# Designing a minibinder against Pseudomonas valyl-tRNA synthetase

Target sequence: MRFNYVALAMLALISMAPSAQAKGLNKQQIEMCRWGSDIARSAQHSKLSGTTLWRARENLKARKYPRAWMPKMALGITEQTYASRSRLQPASVKKTYYDGCIRHEQARQHLGRR

Starting binder: NEREEEILELFKDDDPEEAAFIMEMNAFFARALLAANGDGDDDDDEELKELARIYYEVYLLVSSQ

Predicted complex (target, then binder):
Amino acid sequence: MRFNYVALAMLALISMAPSAQAKGLNKQQIEMCRWGSDIARSAQHSKLSGTTLWRARENLKARKYPRAWMPKMALGITEQTYASRSRLQPASVKKTYYDGCIRHEQARQHLGRR
Amino acid sequence: NEREEEILELFKDDDPEEAAFIMEMNAFFARALLAANGDGDDDDDEELKELARIYYEVYLLVSSQ
């Protein structure tokens, strides 16, 4: 029998296989982040304008949504915005949400393509 | 724990993967807001910190299904 144990030192030959790079986010991911950021802006505006959290929640529940996840996301965003003591401009809160959302989606895509 | 149950109840009819995503995003948003608030620590953002903790714990629970 032959015992030619080749030095397998070389897995280094290197994946010619393309690194499956995460491209940018797909359209649905970006649209979700944009939509959530607008909710965050509206919630901060309402808070700074003196609208109670209870009324803000009722207003959100009265809206129509094209997708079942949207009202629940909107309620969560609004509750957190009101729980913050922040007096940031609404546009700044919108940016805070959008940037966090984009980074999170990119991390998920990098790990699991979802 | 009571808040955790309340939040779980809101999502009990949802696709678990969608609920987990919503919870994970809310936890990120809470942390991002805490960071953006930087100053003003005299009045702690205790309610926001609690929400961030709850959303993350619910996310873990829902994701284990």

All structures and binding effects here are computational predictions, not experimental measurements.

## Design 1

Problem: With the starting binder as the baseline, would I22R + N26Y + D44F be expected to hurt its grip on the target?

Solution: Yes, predicted binding is far weaker, and the baseline stays. In the binder's second helix, I22 rests on target W69 and M73, while N26 lies against target G76 and Q80. D44, in the third helix, has a backbone hydrogen bond to target R85. The variant finds no reliable placement. Charge on a hydrophobic patch or crowding near the glycine could be responsible, but neither is tested alone.

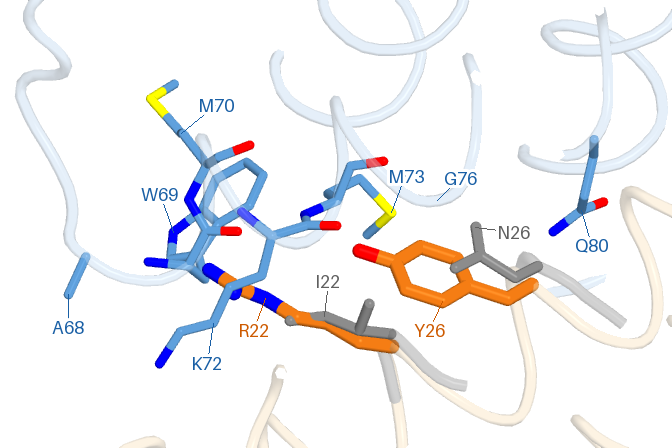
N26Y and I22R laid onto the baseline's pose near target W69, M73, G76 and Q80, with old side chains gray, new ones orange and target residues blue. These views use one predicted model apiece and draw its polar contacts as dashes; a bond that most other predictions lack is treated as absent in the text.

## Design 2

Problem: Is the predicted effect of E17G on affinity positive, negative, or null?

Solution: Essentially null, so the baseline stands. Glycine removes a salt bridge from the binder's second helix to target R114, while binder N26 gains a hydrogen bond to target Q80. The bridge appears dispensable, perhaps because R114 is the target's last residue and probably mobile.

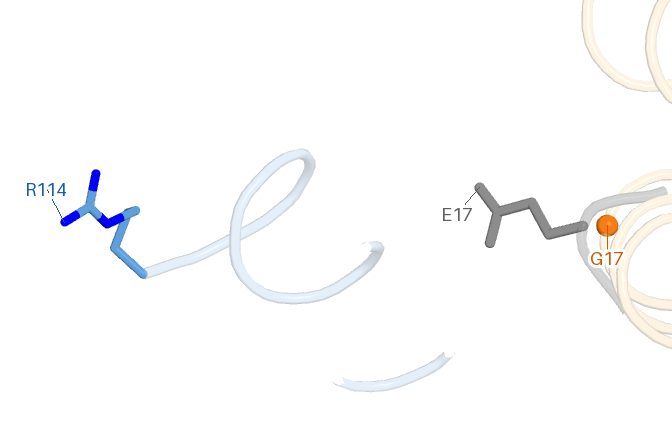
E17G shown with target R114.

## Design 3

Problem: Comment on whether F29H + A30L + L33I favours or disfavours binding in the model.

Solution: It strongly disfavours predicted binding and is dropped. All three positions lie in the binder's second helix. F29 nestles among target A40, I77, Q80 and Y97, A30 meets Q80, and L33 only grazes the surface. The variant's position on the target is uncertain. Polar histidine may suit F29's largely hydrophobic pocket poorly, though the other edits could contribute.

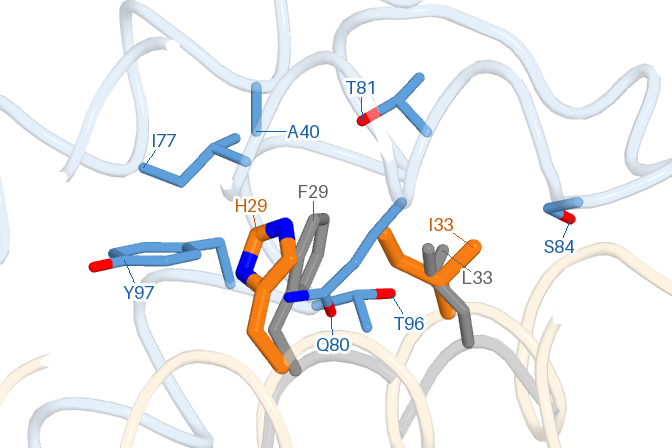
F29H and L33I laid onto the baseline's pose near target A40, I77, Q80 and Y97.

## Design 4

Problem: Would E4L be expected to loosen the binder's grip?

Solution: No, it improves predicted binding and becomes the baseline. Position 4, in the binder's first helix, makes no lasting target contact as either glutamate or leucine, so contacts do not explain the gain. Leucine might stabilise the binder's own fold.

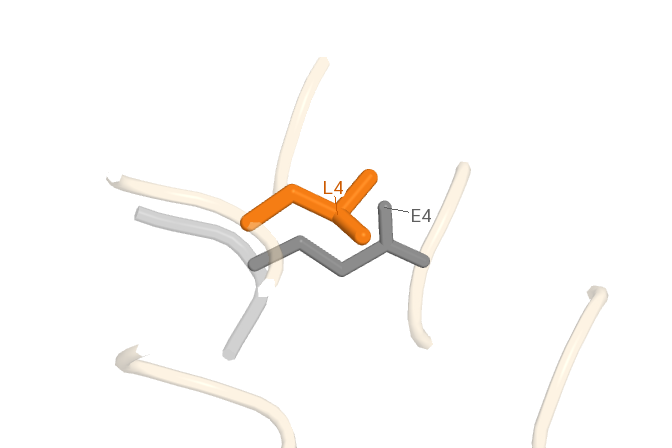
E4L, with no target residue near enough to draw.

## Design 5

Problem: Is the computed effect of N26Q positive, negative, or null?

Solution: About null, and the baseline keeps asparagine. The longer amide repeats the old interactions, lying against target G76 and hydrogen bonding to target Q80, while binder A30 loses its packing on Q80. The extra reach appears to add nothing here.

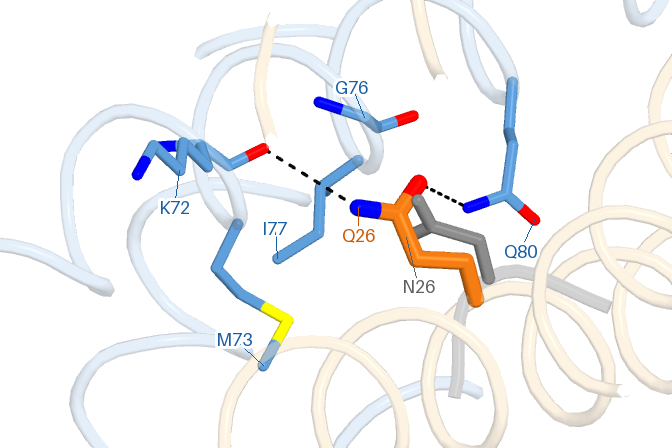
N26Q beside target M73, G76, I77 and Q80.

## Design 6

Problem: Does D44E favour or disfavour predicted binding?

Solution: It does neither and is not kept. In this baseline, binder D44 only brushes target R85. Glutamate lies against that loop residue and makes a backbone hydrogen bond to it, but this probably exposed contact seems to be worth little.

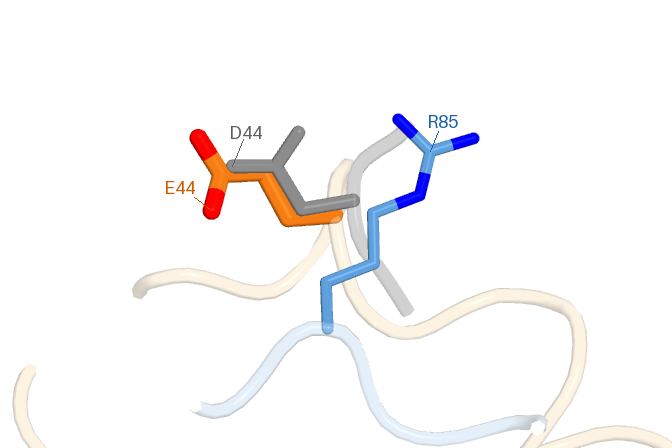
D44E beside target R85.

## Design 7

Problem: Would the F29N variant hurt the modelled grip on the target?

Solution: Yes, predicted binding weakens greatly, so F29 stays. The binder's phenylalanine touches target A40, I77, Q80, V93 and Y97, whereas asparagine reaches only Y97. Binder E24 also loses its hydrogen bond to target H104, and binder A30 and L51 lose contacts with target Q80. This lone edit suggests that the large nonpolar ring anchors the surrounding interface.

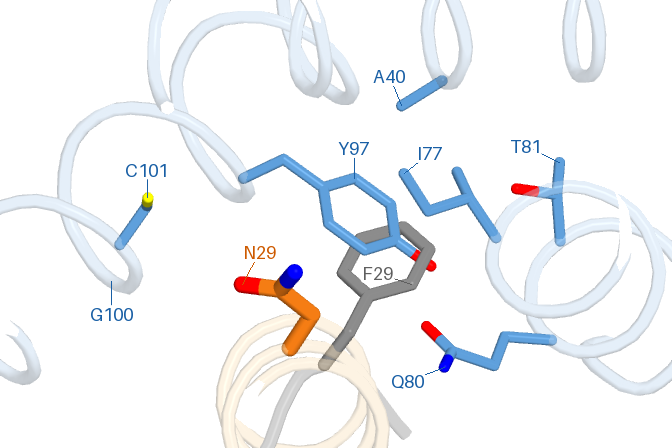
F29N among target A40, I77, Q80 and Y97.

## Design 8

Problem: Is the predicted effect of M25I + D45T + L48Q positive, negative, or null?

Solution: Strongly negative, leaving the baseline unchanged. Binder M25 extends from the second helix to target M73, C101 and H104. In the third helix, D45 hydrogen bonds to the backbone of target R85, and L48 covers target Q80, A83 and S84. The variant has no dependable pose. Branched isoleucine may lack methionine's reach, and glutamine may replace leucine's packing poorly, but the effects cannot be separated.

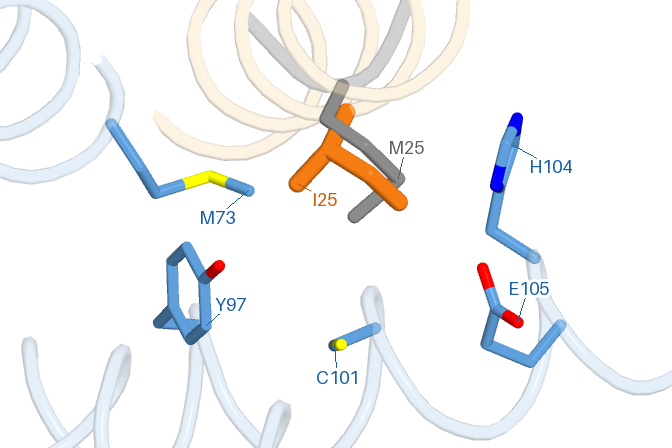
M25I near target M73, Y97, C101 and H104.

## Design 9

Problem: Comment on whether I22V + A36W + Y55W favours or disfavours predicted binding.

Solution: It favours predicted binding, and all three edits enter the baseline. Binder V22 keeps isoleucine's contacts with target W69, K72 and M73. Late in the second helix, W36 packs against target L88 and T96, which alanine scarcely reached. In the third helix, W55 only skims target Q80, where tyrosine packed. Binder F21 loses target R108, and binder N37 loses target S86. The added surface at W36 is a plausible source of the gain, but it is not isolated.

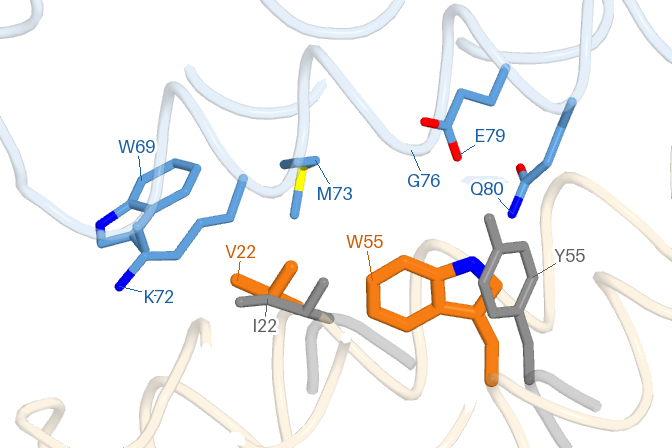
I22V and Y55W with target W69, K72, M73, G76 and Q80.

## Design 10

Problem: Would E5R + F21Y + F28N be expected to hurt the binder's grip?

Solution: No, predicted binding improves, and this design becomes the baseline. In the binder's second helix, F21 sits on target M32, W69 and M73. Tyrosine keeps M73, meets target H104 and R108, and hydrogen bonds to target E105. Binder N28 gives up most of phenylalanine's contact with target G100, C101 and H104, while position 5, in the first helix, stays off the target.

Binder N26 also gains hydrogen bonds to target Q80 and the I77 backbone, although binder R3 loses a salt bridge to target E79, and binder V22 and F29 shed some packing. Tyrosine may suit this partly polar patch, but the credit belongs to the combination.

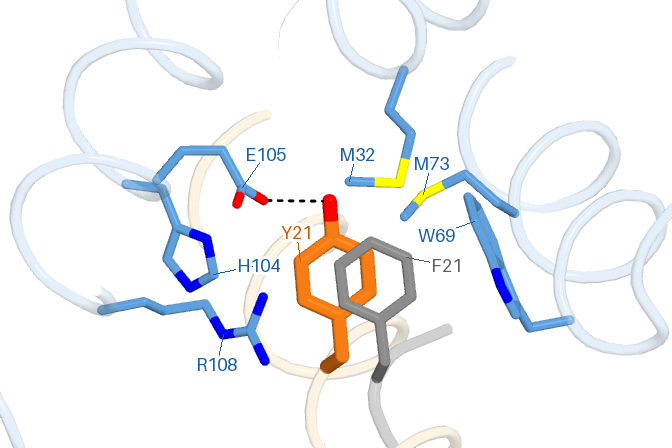
F21Y among target M32, W69, M73, H104, E105 and R108.

## Design 11

Problem: On this baseline, is the computed effect of N26Q positive, negative, or null?

Solution: Positive, and Q26 is carried forward. Glutamine retains asparagine's contacts with target G76, Q80 and the I77 backbone, and adds packing on I77 and a hydrogen bond to the target M73 backbone. Binder R3 regains its salt bridge to target E79, while binder A30 slips off Q80. The same edit is neutral in design 5, so the intervening edits may position the helix where the longer amide becomes useful.

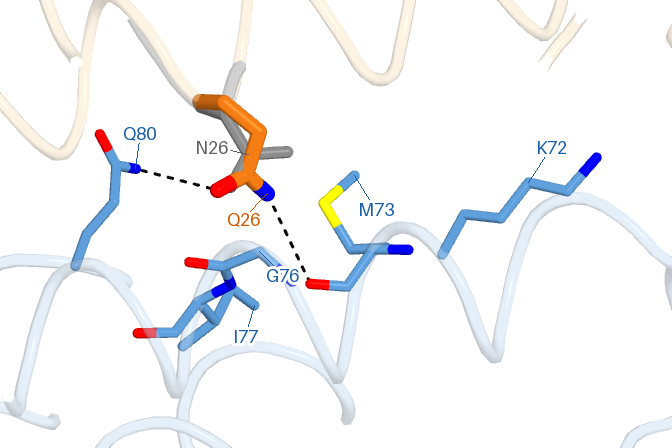
N26Q alongside target K72, M73, G76, I77 and Q80.

## Design 12

Problem: Does E24F favour or disfavour binding in the model?

Solution: It does neither, so E24 remains. In the binder's second helix, phenylalanine keeps glutamate's packing on target H104 but cannot make its hydrogen bond. Neighbouring contacts shift both ways: binder F29 regains target A40, for example, while binder Y21 loses target R108. The hydrogen bond appears optional.

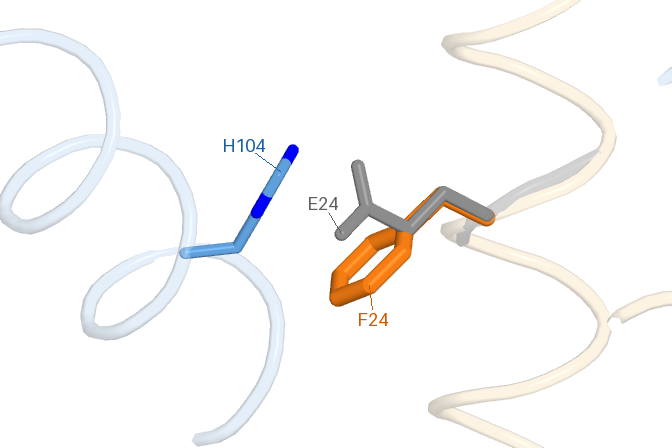
E24F beside target H104.

## Design 13

Problem: Would E47M weaken the predicted grip on the target?

Solution: No, binding should hold steady, and the baseline stays. Glutamate and methionine both reach from the binder's third helix to target A83. That small nonpolar contact apparently does not depend on charge.

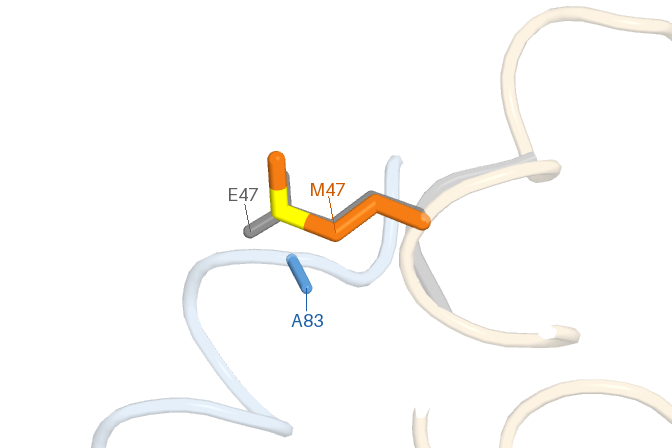
E47M beside target A83.

## Design 14

Problem: Is the predicted effect of F29Y + W36A + L51F positive, negative, or null?

Solution: Roughly null, and none is kept. Binder Y29 holds target I77, Q80 and Y97, losing V93 but hydrogen bonding to T81. Binder A36 surrenders tryptophan's packing on target L88 and T96 and its hydrogen bond to T96. In the third helix, F51 adds target A83 to leucine's Q80 contact. Gains may offset losses, or W36 may matter less than its contacts suggest.

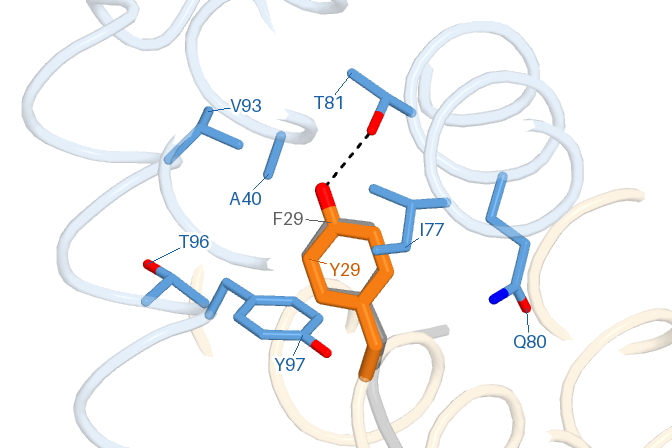
F29Y among target I77, Q80, T81, V93 and Y97.

## Design 15

Problem: Comment on whether D14S + F29Y + N37S favours or disfavours predicted binding.

Solution: It does neither, so the baseline holds. In the binder's first loop, S14 replaces aspartate's salt bridge and packing with a hydrogen bond to the same target residue, K72. Binder loop position 37 has no persistent contact before or after. Binder Y29 again exchanges target V93 for a hydrogen bond to T81, suggesting that the pocket accepts a hydroxyl when the benzene ring remains.

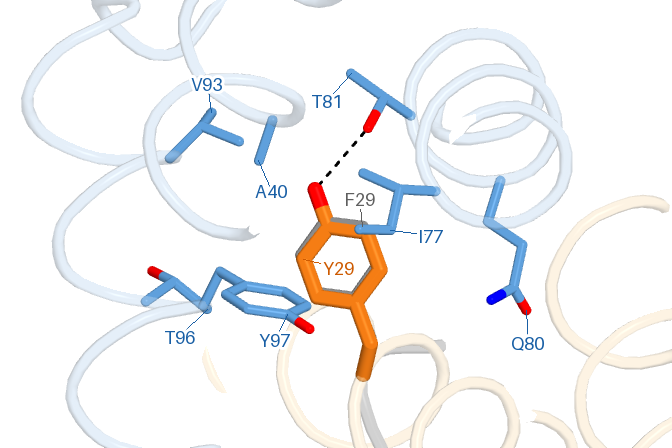
F29Y with target A40, I77, Q80, T81 and Y97.

## Design 16

Problem: Would the E24D variant be expected to hurt binding?

Solution: No, predicted binding stays about level, and the edit is not adopted. The shorter acid keeps the packing and hydrogen bond with target H104 and adds a salt bridge to target R108. Binder N28 gains contacts, while binder Y21, M25 and F29 each lose some packing. As in design 12, position 24 seems tolerant.

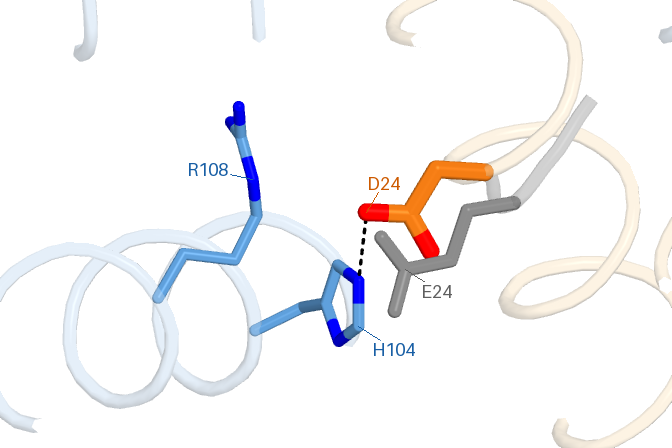
E24D near target H104 and R108.

## Design 17

Problem: Is the computed effect of L10D + F29Q + W55H positive, negative, or null?

Solution: Strongly negative, so the baseline is retained. In the baseline, L10 of the binder's first helix packs against target K72 and hydrogen bonds to it through the backbone. Binder F29 fills its pocket, and W55 lightly touches target G76 and Q80. The variant cannot be placed with confidence. Design 7 makes the loss of F29's ring the likeliest cause, though the other edits may contribute.

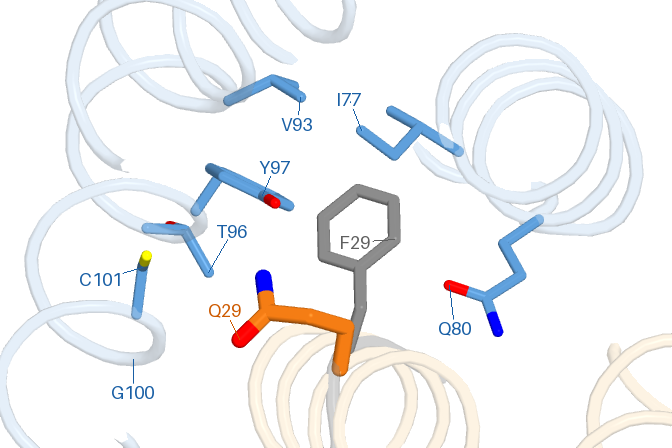
F29Q near target I77, Q80, V93 and Y97.

## What the target wants from a binder

The best overall is design 11, which carries E4L + E5R + F21Y + I22V + N26Q + F28N + A36W + Y55W. Its modelled interface is confident, and its predicted binding is far better than that of the starting binder.

Final binder: NERLREILELFKDDDPEEAAYVMEMQANFARALLAWNGDGDDDDDEELKELARIWYEVYLLVSSQ

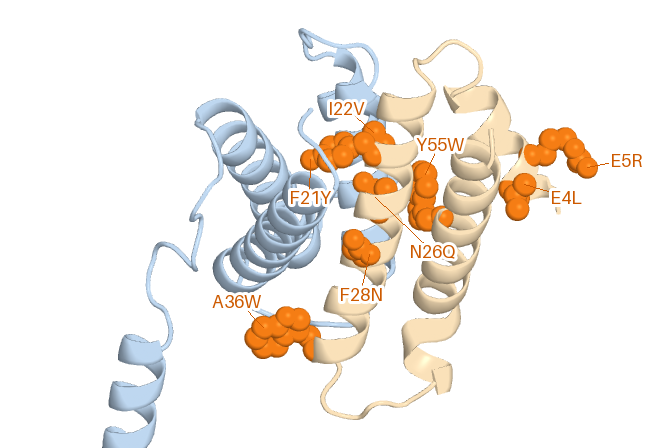
The final complex, with the target pale blue, the binder pale orange and side chains that differ from the start as orange spheres.

The predictions favour an interface built on the binder's second helix. The clearest requirement is a large, mostly nonpolar ring at position 29, against target I77, Q80 and Y97. Phenylalanine serves, and tyrosine is tolerated in the combinations tried. At position 26, glutamine reaching the backbone of target M73 and I77 is favoured, though only with the later baseline.

Evidence from grouped edits is less certain. It supports tyrosine at binder position 21 near target E105, a compact hydrophobic residue at 22 on target W69 and M73, and keeping M25 and L48. Tryptophan at 36 covers target L88 and T96 but may be replaceable. Binder positions 17, 24, 44 and 47 accept the single edits tried, and added polar contacts there bring no clear predicted gain. Leucine at position 4 helps predicted binding from outside the interface.

Above all, the predictions argue against asparagine, glutamine or histidine at binder position 29, with only asparagine tested alone. They also suggest caution with charge at 22, a bulky ring at 26, and replacing M25 and L48 together.